# Side-chain substitutions in a minibinder against a histidine phosphatase family protein

A tryptophan on a loop marks the binding site on the target, a histidine phosphatase family protein from Sphingomonadales. The site also offers several arginines and a nonpolar surface formed by leucine, proline and phenylalanine. The binder is a helical miniprotein of 65 residues.

Target sequence: MKRLALLRHAKSDWDAGASSDFDRPICDEGRTAAQAMGRYIKHSCGEYRHALVSPARRCCETFDAVCCEFDEAPEKVLEDRIYLASAGTLLELVQAQDDGFDELLLVGHNPGLTFLALDLIRLDDNVSDRERIAAKFPTAGFVQLECDVSHWSDVCSSGCDLKLRRYPIEELS

Starting binder sequence: MDKLIKKLKSLKILGDAKELIAIYLMTPSKEEFLFFTNDYFEDNNVPIKVQEKMLEKAEEFIEKQ

Structure prediction before any mutation:
Amino acid sequence: MKRLALLRHAKSDWDAGASSDFDRPICDEGRTAAQAMGRYIKHSCGEYRHALVSPARRCCETFDAVCCEFDEAPEKVLEDRIYLASAGTLLELVQAQDDGFDELLLVGHNPGLTFLALDLIRLDDNVSDRERIAAKFPTAGFVQLECDVSHWSDVCSSGCDLKLRRYPIEELS
Amino acid sequence: MDKLIKKLKSLKILGDAKELIAIYLMTPSKEEFLFFTNDYFEDNNVPIKVQEKMLEKAEEFIEKQ
Repeated sequence: MKRLALLRHAKSDWDAGASSDFDRPICDEGRTAAQAMGRYIKHSCGEYRHALVSPARRCCETFDAVCCEFDEAPEKVLEDRIYLASAGTLLELVQAQDDGFDELLLVGHNPGLTFLALDLIRLDDNVSDRERIAAKFPTAGFVQLECDVSHWSDVCSSGCDLKLRRYPIEELS
Repeated sequence: MDKLIKKLKSLKILGDAKELIAIYLMTPSKEEFLFFTNDYFEDNNVPIKVQEKMLEKAEEFIEKQ
């Protein structure tokens, strides 16, 4: 059993002074949302030990805000290939992970995250939550998949169950 | 797609338009392109004048390909 969690970066701070899209920070509202999601993740699924994170500033800041709520920070790997990645690239990165661990947190961007989630979820599983992901996978949104495989390389299209979906509006309301 | 996305990441002249071009490359239809473009603008608080400039830059790059 492999457990894959997808976390979209928190809402960013549009700032005319940012030197590039890569360097754009999260906003205060986004940071509050990310912290709330960290508390949800800790309470509902336990702390992830391994994370693959886009090096874009907003992803790194989101990861830090989420993990500040954990008792122990996960092992973070910055992976350049996640920035502006397609679902196909994201799946390749997941499939290349070490079988020595069974849980992975992936922090990245849309549309890649949305398409990856919809591709991996069994078409007839949890239709209501799957439709919510299709309608919008928002900033700081969290999706946990359980894939009934022994190796990350065996994670495949329609091979996973959608176990958890939680969005900041649900945690902040 | 990955090779073109890698090239896109290295192009400084595109600045803020990179995410729109990546969305264009990843979406199979105009409807999905518009959906994820709006998703980007809303969730990143992009001012309307900047949205217009980003779209102009993205369209210019796409037309040259």

All structures and effects on binding are computed, not measured. Each mutant is built from and compared with the template, meaning the best design so far, and its substitutions are carried forward only if it outperforms that template.

## 1. Glu19 to Asp

Binder Glu19, in helix 2, forms a salt bridge with target Arg58, rests against target Leu84 and lies near the like charge of target Asp21. Shortening it to Asp is predicted to diminish binding. The salt bridge disappears, the pose shifts, and binder Lys9 loses its hydrogen bonds to the target backbone. The shorter acid probably keeps the repulsion from Asp21 without the compensating attraction.

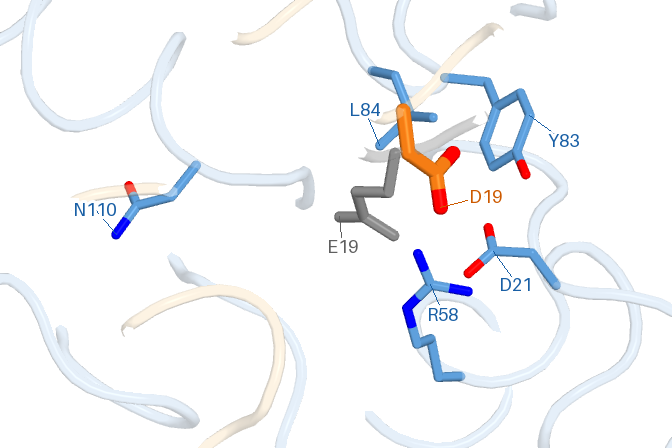
Glu19 to Asp, with the old side chain in gray, the new one in orange and target residues, including Asp21, Arg58 and Leu84, in blue. Only one of the repeated predictions is pictured each time, with dashes for its possible hydrogen bonds; only those that persist from model to model count as bonds in the text.

## 2. Lys18 to Pro and Phe35 to Ala

Binder Lys18 in helix 2 grazes target Leu84, while binder Phe35 in helix 3 only brushes target Ala134 and Ala135. The double mutant severely underperforms in silico and cannot be placed reliably on the target. Proline may break the helix, and removing the aromatic ring may loosen the binder's fold, but the effects cannot be separated.

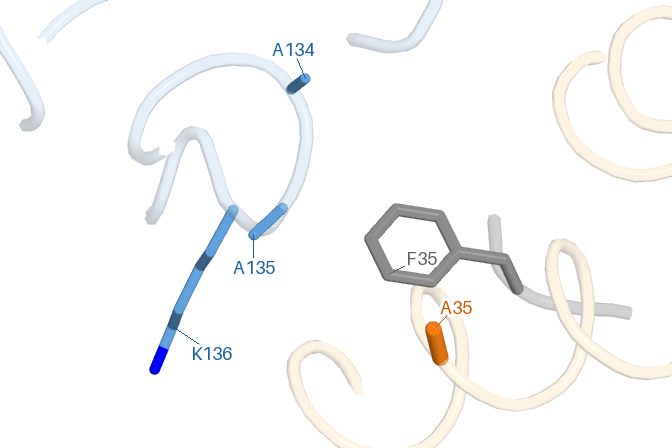
Phe35 to Ala beside target Ala134, Ala135 and Lys136.

## 3. Asp16 to Ser

In helix 2, binder Asp16 pairs with target Arg24 and lies against target Trp14. Serine here is predicted to diminish binding sharply. No dependable complex emerges, which suggests that the charge pair is an anchor that a small neutral hydroxyl cannot replace.

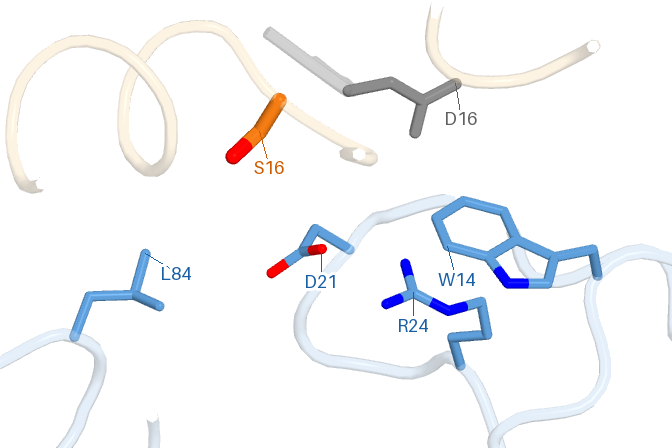
Asp16 to Ser with target Trp14, Asp21 and Arg24.

## 4. Ala22 to Ser and Met26 to Phe

Both positions lie in binder helix 2, where Ala22 touches target Leu84 and Met26 spans target Leu84, Ala85, Ser86 and Pro111. This mutant underperforms the template in silico. Ser22 hardly reaches Leu84, and Phe26 retains only Ala85 and Ser86. A polar hydroxyl, a rigid ring or both may fit this largely nonpolar surface less well.

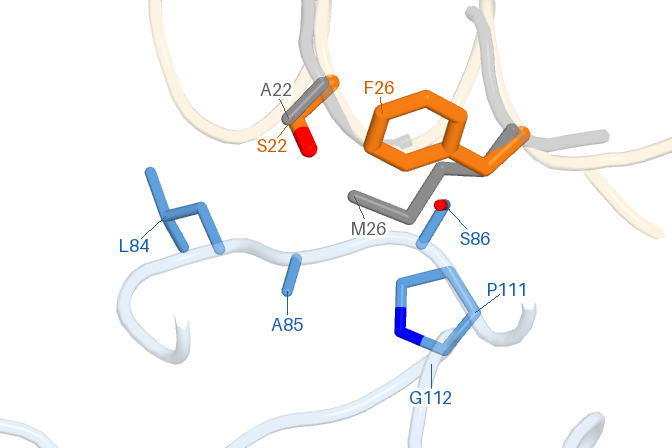
Ala22 to Ser and Met26 to Phe near target Leu84, Ala85, Ser86 and Pro111.

## 5. Glu19 to Asp and Asp43 to His

Binder Glu19 pairs with target Arg58, and binder Asp43 in helix 3 forms salt bridges with target Arg8 and Lys136 while touching target Thr139. Together the substitutions are predicted to diminish binding. His43 contacts target Arg8 and Pro138 and hydrogen-bonds to Thr139 and, through its backbone, to target Ser12, but both positions lose their salt bridges. Since Asp19 underperforms alone, the histidine need not be at fault.

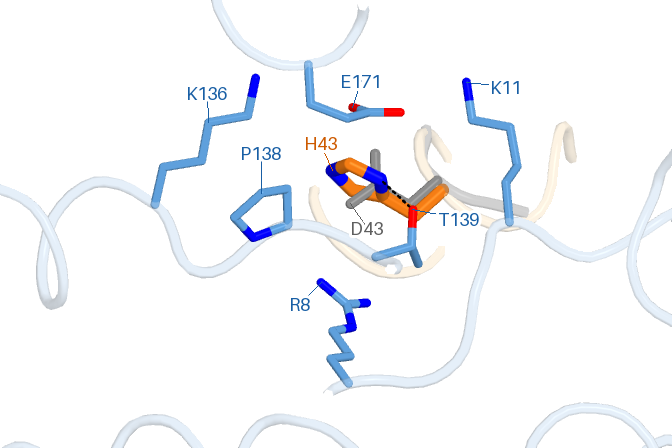
Asp43 to His among target Arg8, Lys136, Pro138 and Thr139.

## 6. Met26 to Leu and Phe36 to Met

Binder Met26 reaches from target Leu84 to Pro111, and binder Phe36 in helix 3 covers target Asn110, Pro111, Thr114 and Phe115. Predicted binding falls steeply when both are replaced, leaving the pose uncertain. The new residues are still nonpolar, so shape probably matters at one or both positions.

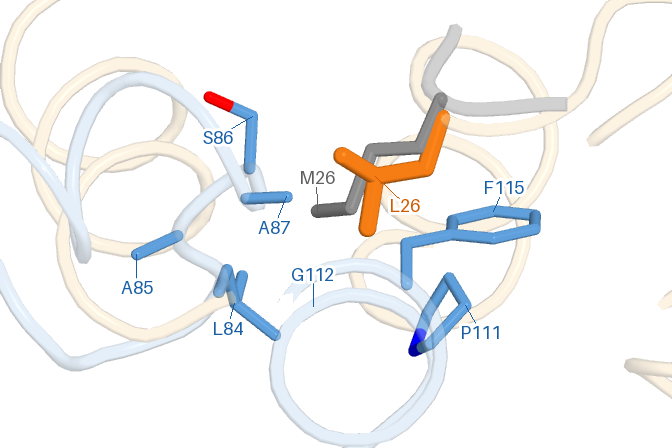
Met26 to Leu, overlaid on the template pose, with target Leu84, Ser86 and Pro111.

## 7. Lys18 to Ile and Pro28 to Leu

Binder Lys18 has only glancing contact with target Leu84, as does binder Pro28, in the loop after helix 2, with target Phe115. In silico, the mutant underperforms by a wide margin and finds no well-defined position. Such light contacts do not explain the loss, although a change in loop shape might.

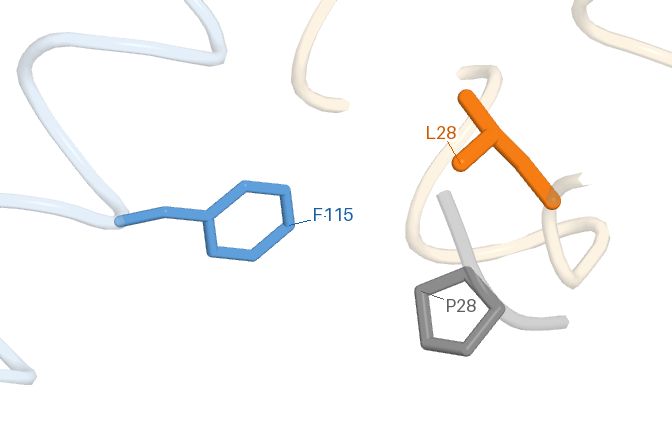
Pro28 to Leu, overlaid on the template pose, beside target Phe115.

## 8. Met26 to Glu

Binder Met26 lays its flexible, uncharged side chain across target Leu84, Ala85, Ser86 and Pro111. Glutamate is predicted to diminish binding greatly, and the complex can no longer be modelled with confidence. The likely cost is stripping water from a carboxylate on a patch that offers no positive partner.

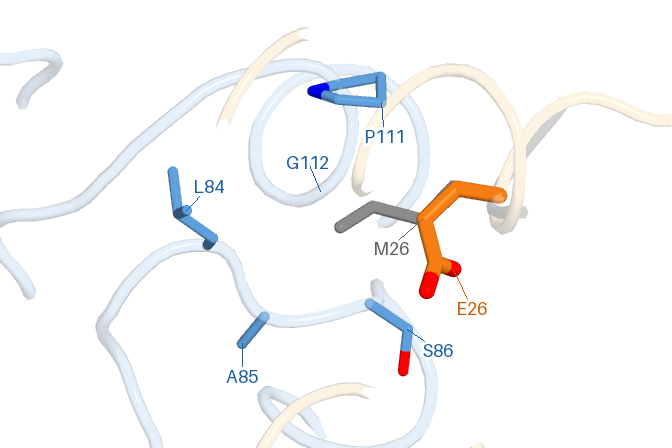
Met26 to Glu with target Leu84, Ala85, Ser86 and Pro111.

## 9. Met26 to Phe and Tyr40 to Met

Binder Met26 occupies the patch around target Leu84, and binder Tyr40 in helix 3 hydrogen-bonds to target Asp21. The pair of substitutions underperforms badly in silico, with no trustworthy pose. Methionine lacks the tyrosine hydroxyl, which may explain why this fares worse than mutant 4, also carrying Phe26, though Tyr40 is not tested alone.

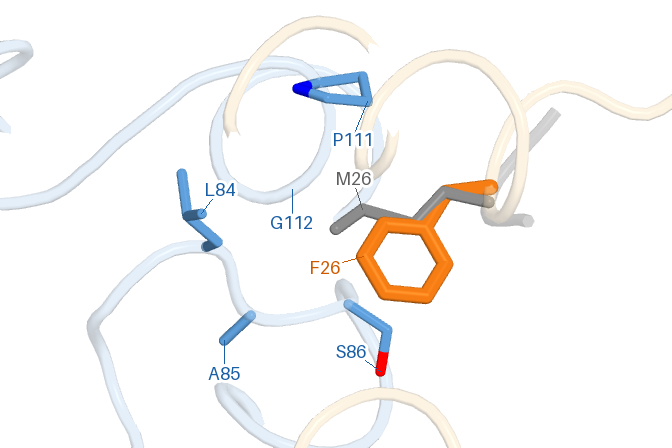
Met26 to Phe against target Leu84, Ser86 and Pro111.

## 10. Thr27 to Val and Pro28 to Ile

In the binder loop between helices 2 and 3, Thr27 leans on target Phe115 and Pro28 just reaches it. A large drop in binding is predicted for this mutant, and its placement is unresolved. The loop may need the rigidity of proline or the hydroxyl of threonine to position the flanking helices.

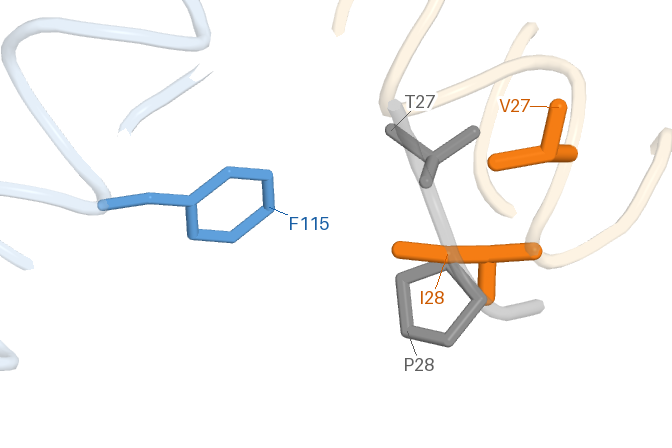
Thr27 to Val and Pro28 to Ile, overlaid on the template pose, near target Phe115.

## 11. Phe36 to Trp

The ring of binder Phe36 sits on target Asn110, Pro111, Thr114 and Phe115. Enlarging it to Trp is predicted to diminish binding. Trp36 keeps the same partners, but binder Thr27 and Glu32 lose contact with Phe115, suggesting that the bulkier ring displaces its neighbors.

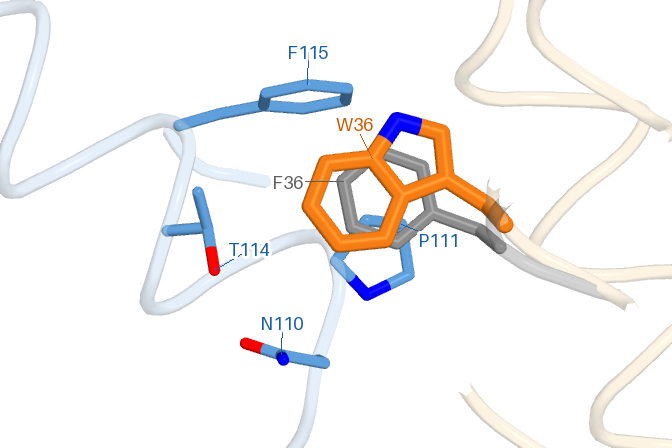
Phe36 to Trp with target Asn110, Pro111, Thr114 and Phe115.

## 12. Ile5 to Met

Binder Ile5, in helix 1, rests against target Leu84. Methionine leaves predicted binding essentially unchanged and is not retained. Met5 only skims the leucine, so close packing from this position seems dispensable.

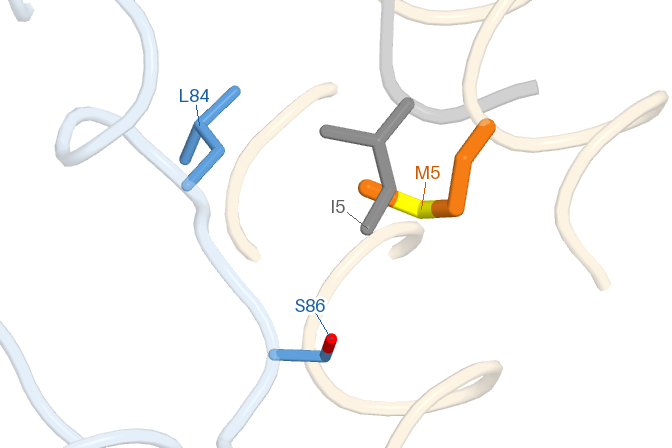
Ile5 to Met near target Leu84 and Ser86.

## 13. Asp2 to Glu and Asp43 to Ser

Binder Asp2 in helix 1 hydrogen-bonds to target Thr89 near the like charge of target Glu92, while binder Asp43 pairs with target Arg8 and Lys136. The combination is predicted to boost binding and becomes the template. Glu2, still near Glu92, forms a salt bridge with target Arg81. Ser43 hydrogen-bonds to Arg8, and its backbone bonds to that of target Ser12. Longer reach at position 2, a closer fit at position 43 or both could account for the gain. Elsewhere, binder Glu19 loses contact with target Leu84.

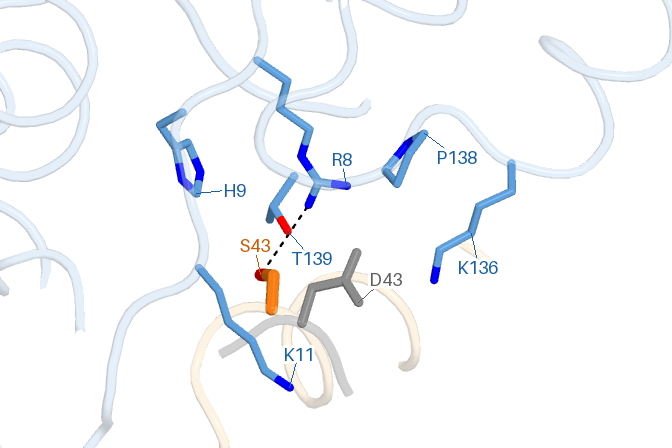
Asp43 to Ser among target Arg8, Lys136 and Thr139.

## 14. Glu2 to Arg and Pro47 to Phe

Binder Glu2 now pairs with target Arg81, and binder Pro47, in the loop before helix 4, lies against target Trp14. This mutant falls far short of the template in silico and yields no reliable arrangement. Charge reversal may repel Arg81, or losing the proline may disturb the loop around the tryptophan.

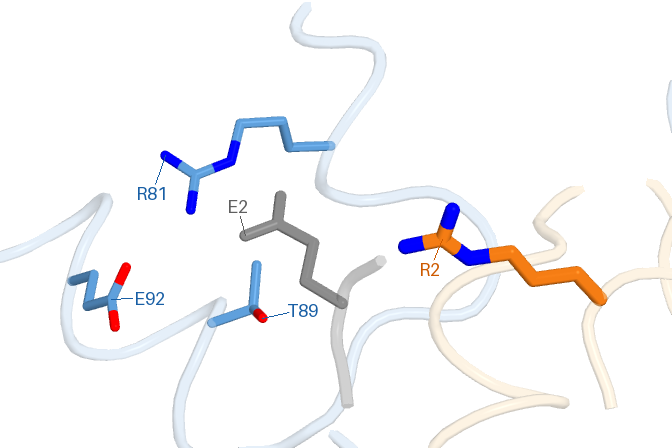
Glu2 to Arg, overlaid on the template pose, with target Arg81, Thr89 and Glu92.

## 15. Phe36 to Ala and Asn45 to Ala

Binder Phe36 covers the surface around target Pro111 and Phe115, and binder loop residue Asn45 hydrogen-bonds to target Lys11 and Asp13. Truncating both is predicted to diminish binding drastically, and no convincing complex results. Alanine can supply neither the ring's packing nor the amide's hydrogen bonds, and either loss could be responsible.

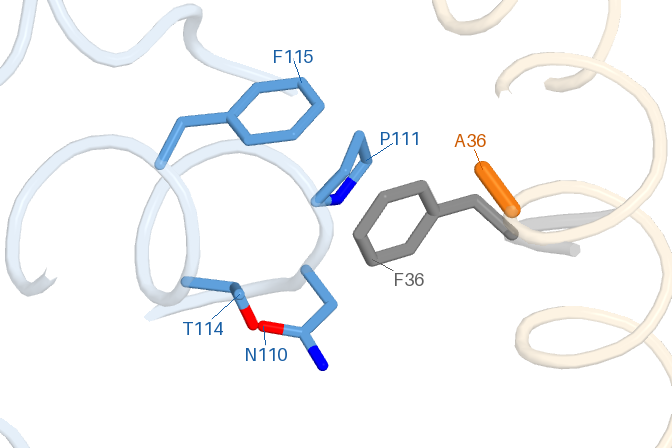
Phe36 to Ala beside target Asn110, Pro111, Thr114 and Phe115.

## 16. Glu19 to Val

In the current template, binder Glu19 hydrogen-bonds to target Tyr83 and presses against negatively charged target Asp21, with no salt bridge to target Arg58. Valine outperforms it in silico and is carried forward. Val19 contacts target Asp21 and Leu84, and binder Asp16 gains a hydrogen bond to the Asp21 backbone. Unlike aspartate in mutant 1, valine removes the charge, probably relieving repulsion while giving the leucine a nonpolar partner.

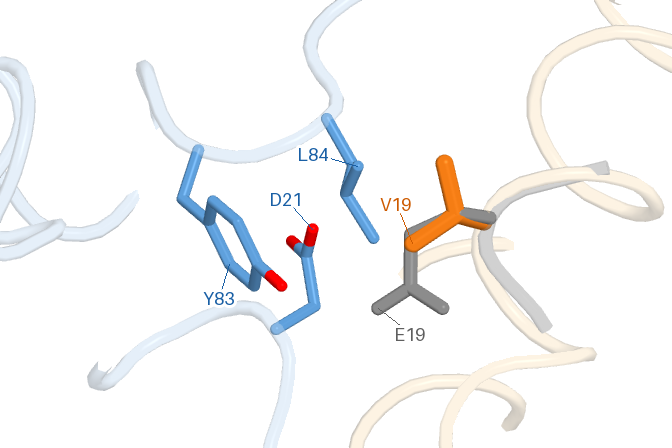
Glu19 to Val with target Asp21, Tyr83 and Leu84.

## 17. Met26 to Gln and Glu32 to Gln

Binder Met26 bridges target Leu84 and Pro111, and binder Glu32 in helix 3 lies along target Phe115. The mutant roughly matches the template in silico and is set aside. Gln26 touches target Ser86 and Pro111 and hydrogen-bonds to the Leu84 backbone, while Gln32 scarcely meets Phe115. Tolerance of glutamine supports the inference that charge is the difficulty with the similarly shaped glutamate at position 26.

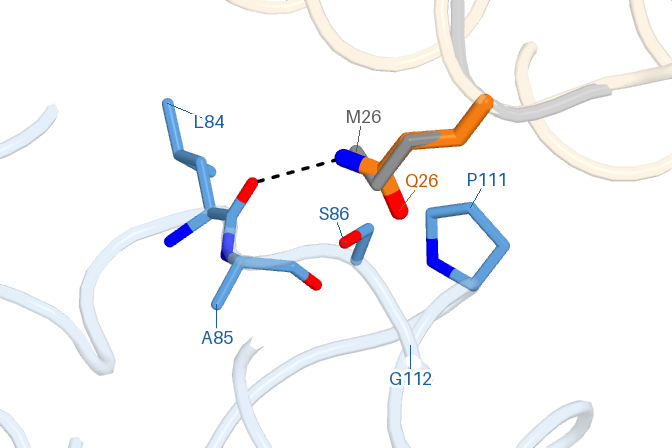
Met26 to Gln near target Leu84, Ser86 and Pro111.

## 18. Leu4 to Lys and Leu34 to Glu

Neither binder Leu4 in helix 1 nor Leu34 in helix 3 touches the target consistently. Predicted binding stays about level, so the template stands. The new side chains also make no lasting contact. Binder Lys12 gains contacts with target Trp14 and Ala18 while binder Glu2 loses its salt bridge, changes that may offset each other.

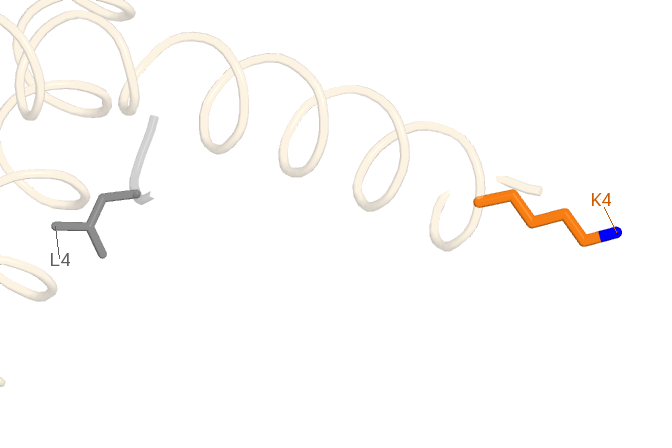
Leu4 to Lys, with the old binder overlaid on the new pose and no target residue close enough to draw.

## 19. Lys3 to Glu and Val50 to Lys

Binder Lys3 in helix 1 has no stable target partner, whereas binder Val50 in helix 4 touches target Trp14. The substitutions make little difference in silico and are not kept. Glu3 remains outside the interface, and Lys50 still meets the tryptophan, probably through the hydrocarbon part of its side chain.

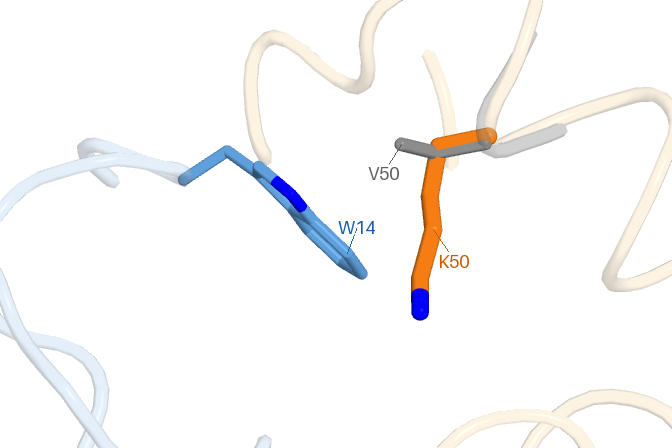
Val50 to Lys beside target Trp14.

## The final design and what the target favors

The best design is mutant 16, which carries Asp2 to Glu, Glu19 to Val and Asp43 to Ser. It far outperforms the starting binder in silico, and its interface is modelled with confidence.

Final binder sequence: MEKLIKKLKSLKILGDAKVLIAIYLMTPSKEEFLFFTNDYFESNNVPIKVQEKMLEKAEEFIEKQ

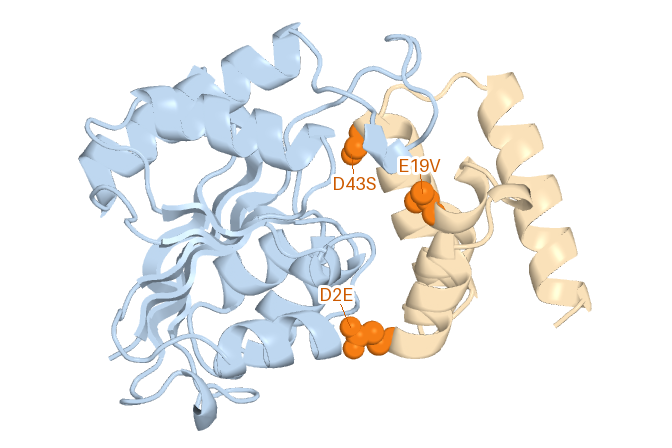
The final complex, with the target in pale blue, the binder in pale orange and the substituted Glu2, Val19 and Ser43 as orange spheres.

The predictions favor acids that reach a positive partner. The clearest case is binder Asp16 with target Arg24, and in the final model binder Glu2, Asp39 and Glu42 pair with target Arg81, Arg8 and Lys136, respectively. Beside target Asp21, nonpolar valine is preferred to an unpaired acid at binder position 19, while binder Tyr40 supplies a hydrogen bond. Small, polar Ser43 is favored together with Glu2, though their separate shares are unknown.

On the nonpolar surface, the predictions favor a flexible, uncharged side chain at binder position 26, between target Leu84 and Pro111, and phenylalanine over tryptophan at position 36. Target Trp14 is covered by binder Asp16, Val46, Pro47 and Val50, the last of which tolerates lysine. Binder positions 3, 4, 5 and 34 also accept the substitutions tried.

The predictions argue against removing the acid at position 16, placing one at 26, shortening the acid at 19 or enlarging the ring at 36. Every mutant that replaces binder Lys18, Pro28 or Pro47 also fares much worse in silico, always alongside another substitution, so keeping these residues is the cautious choice.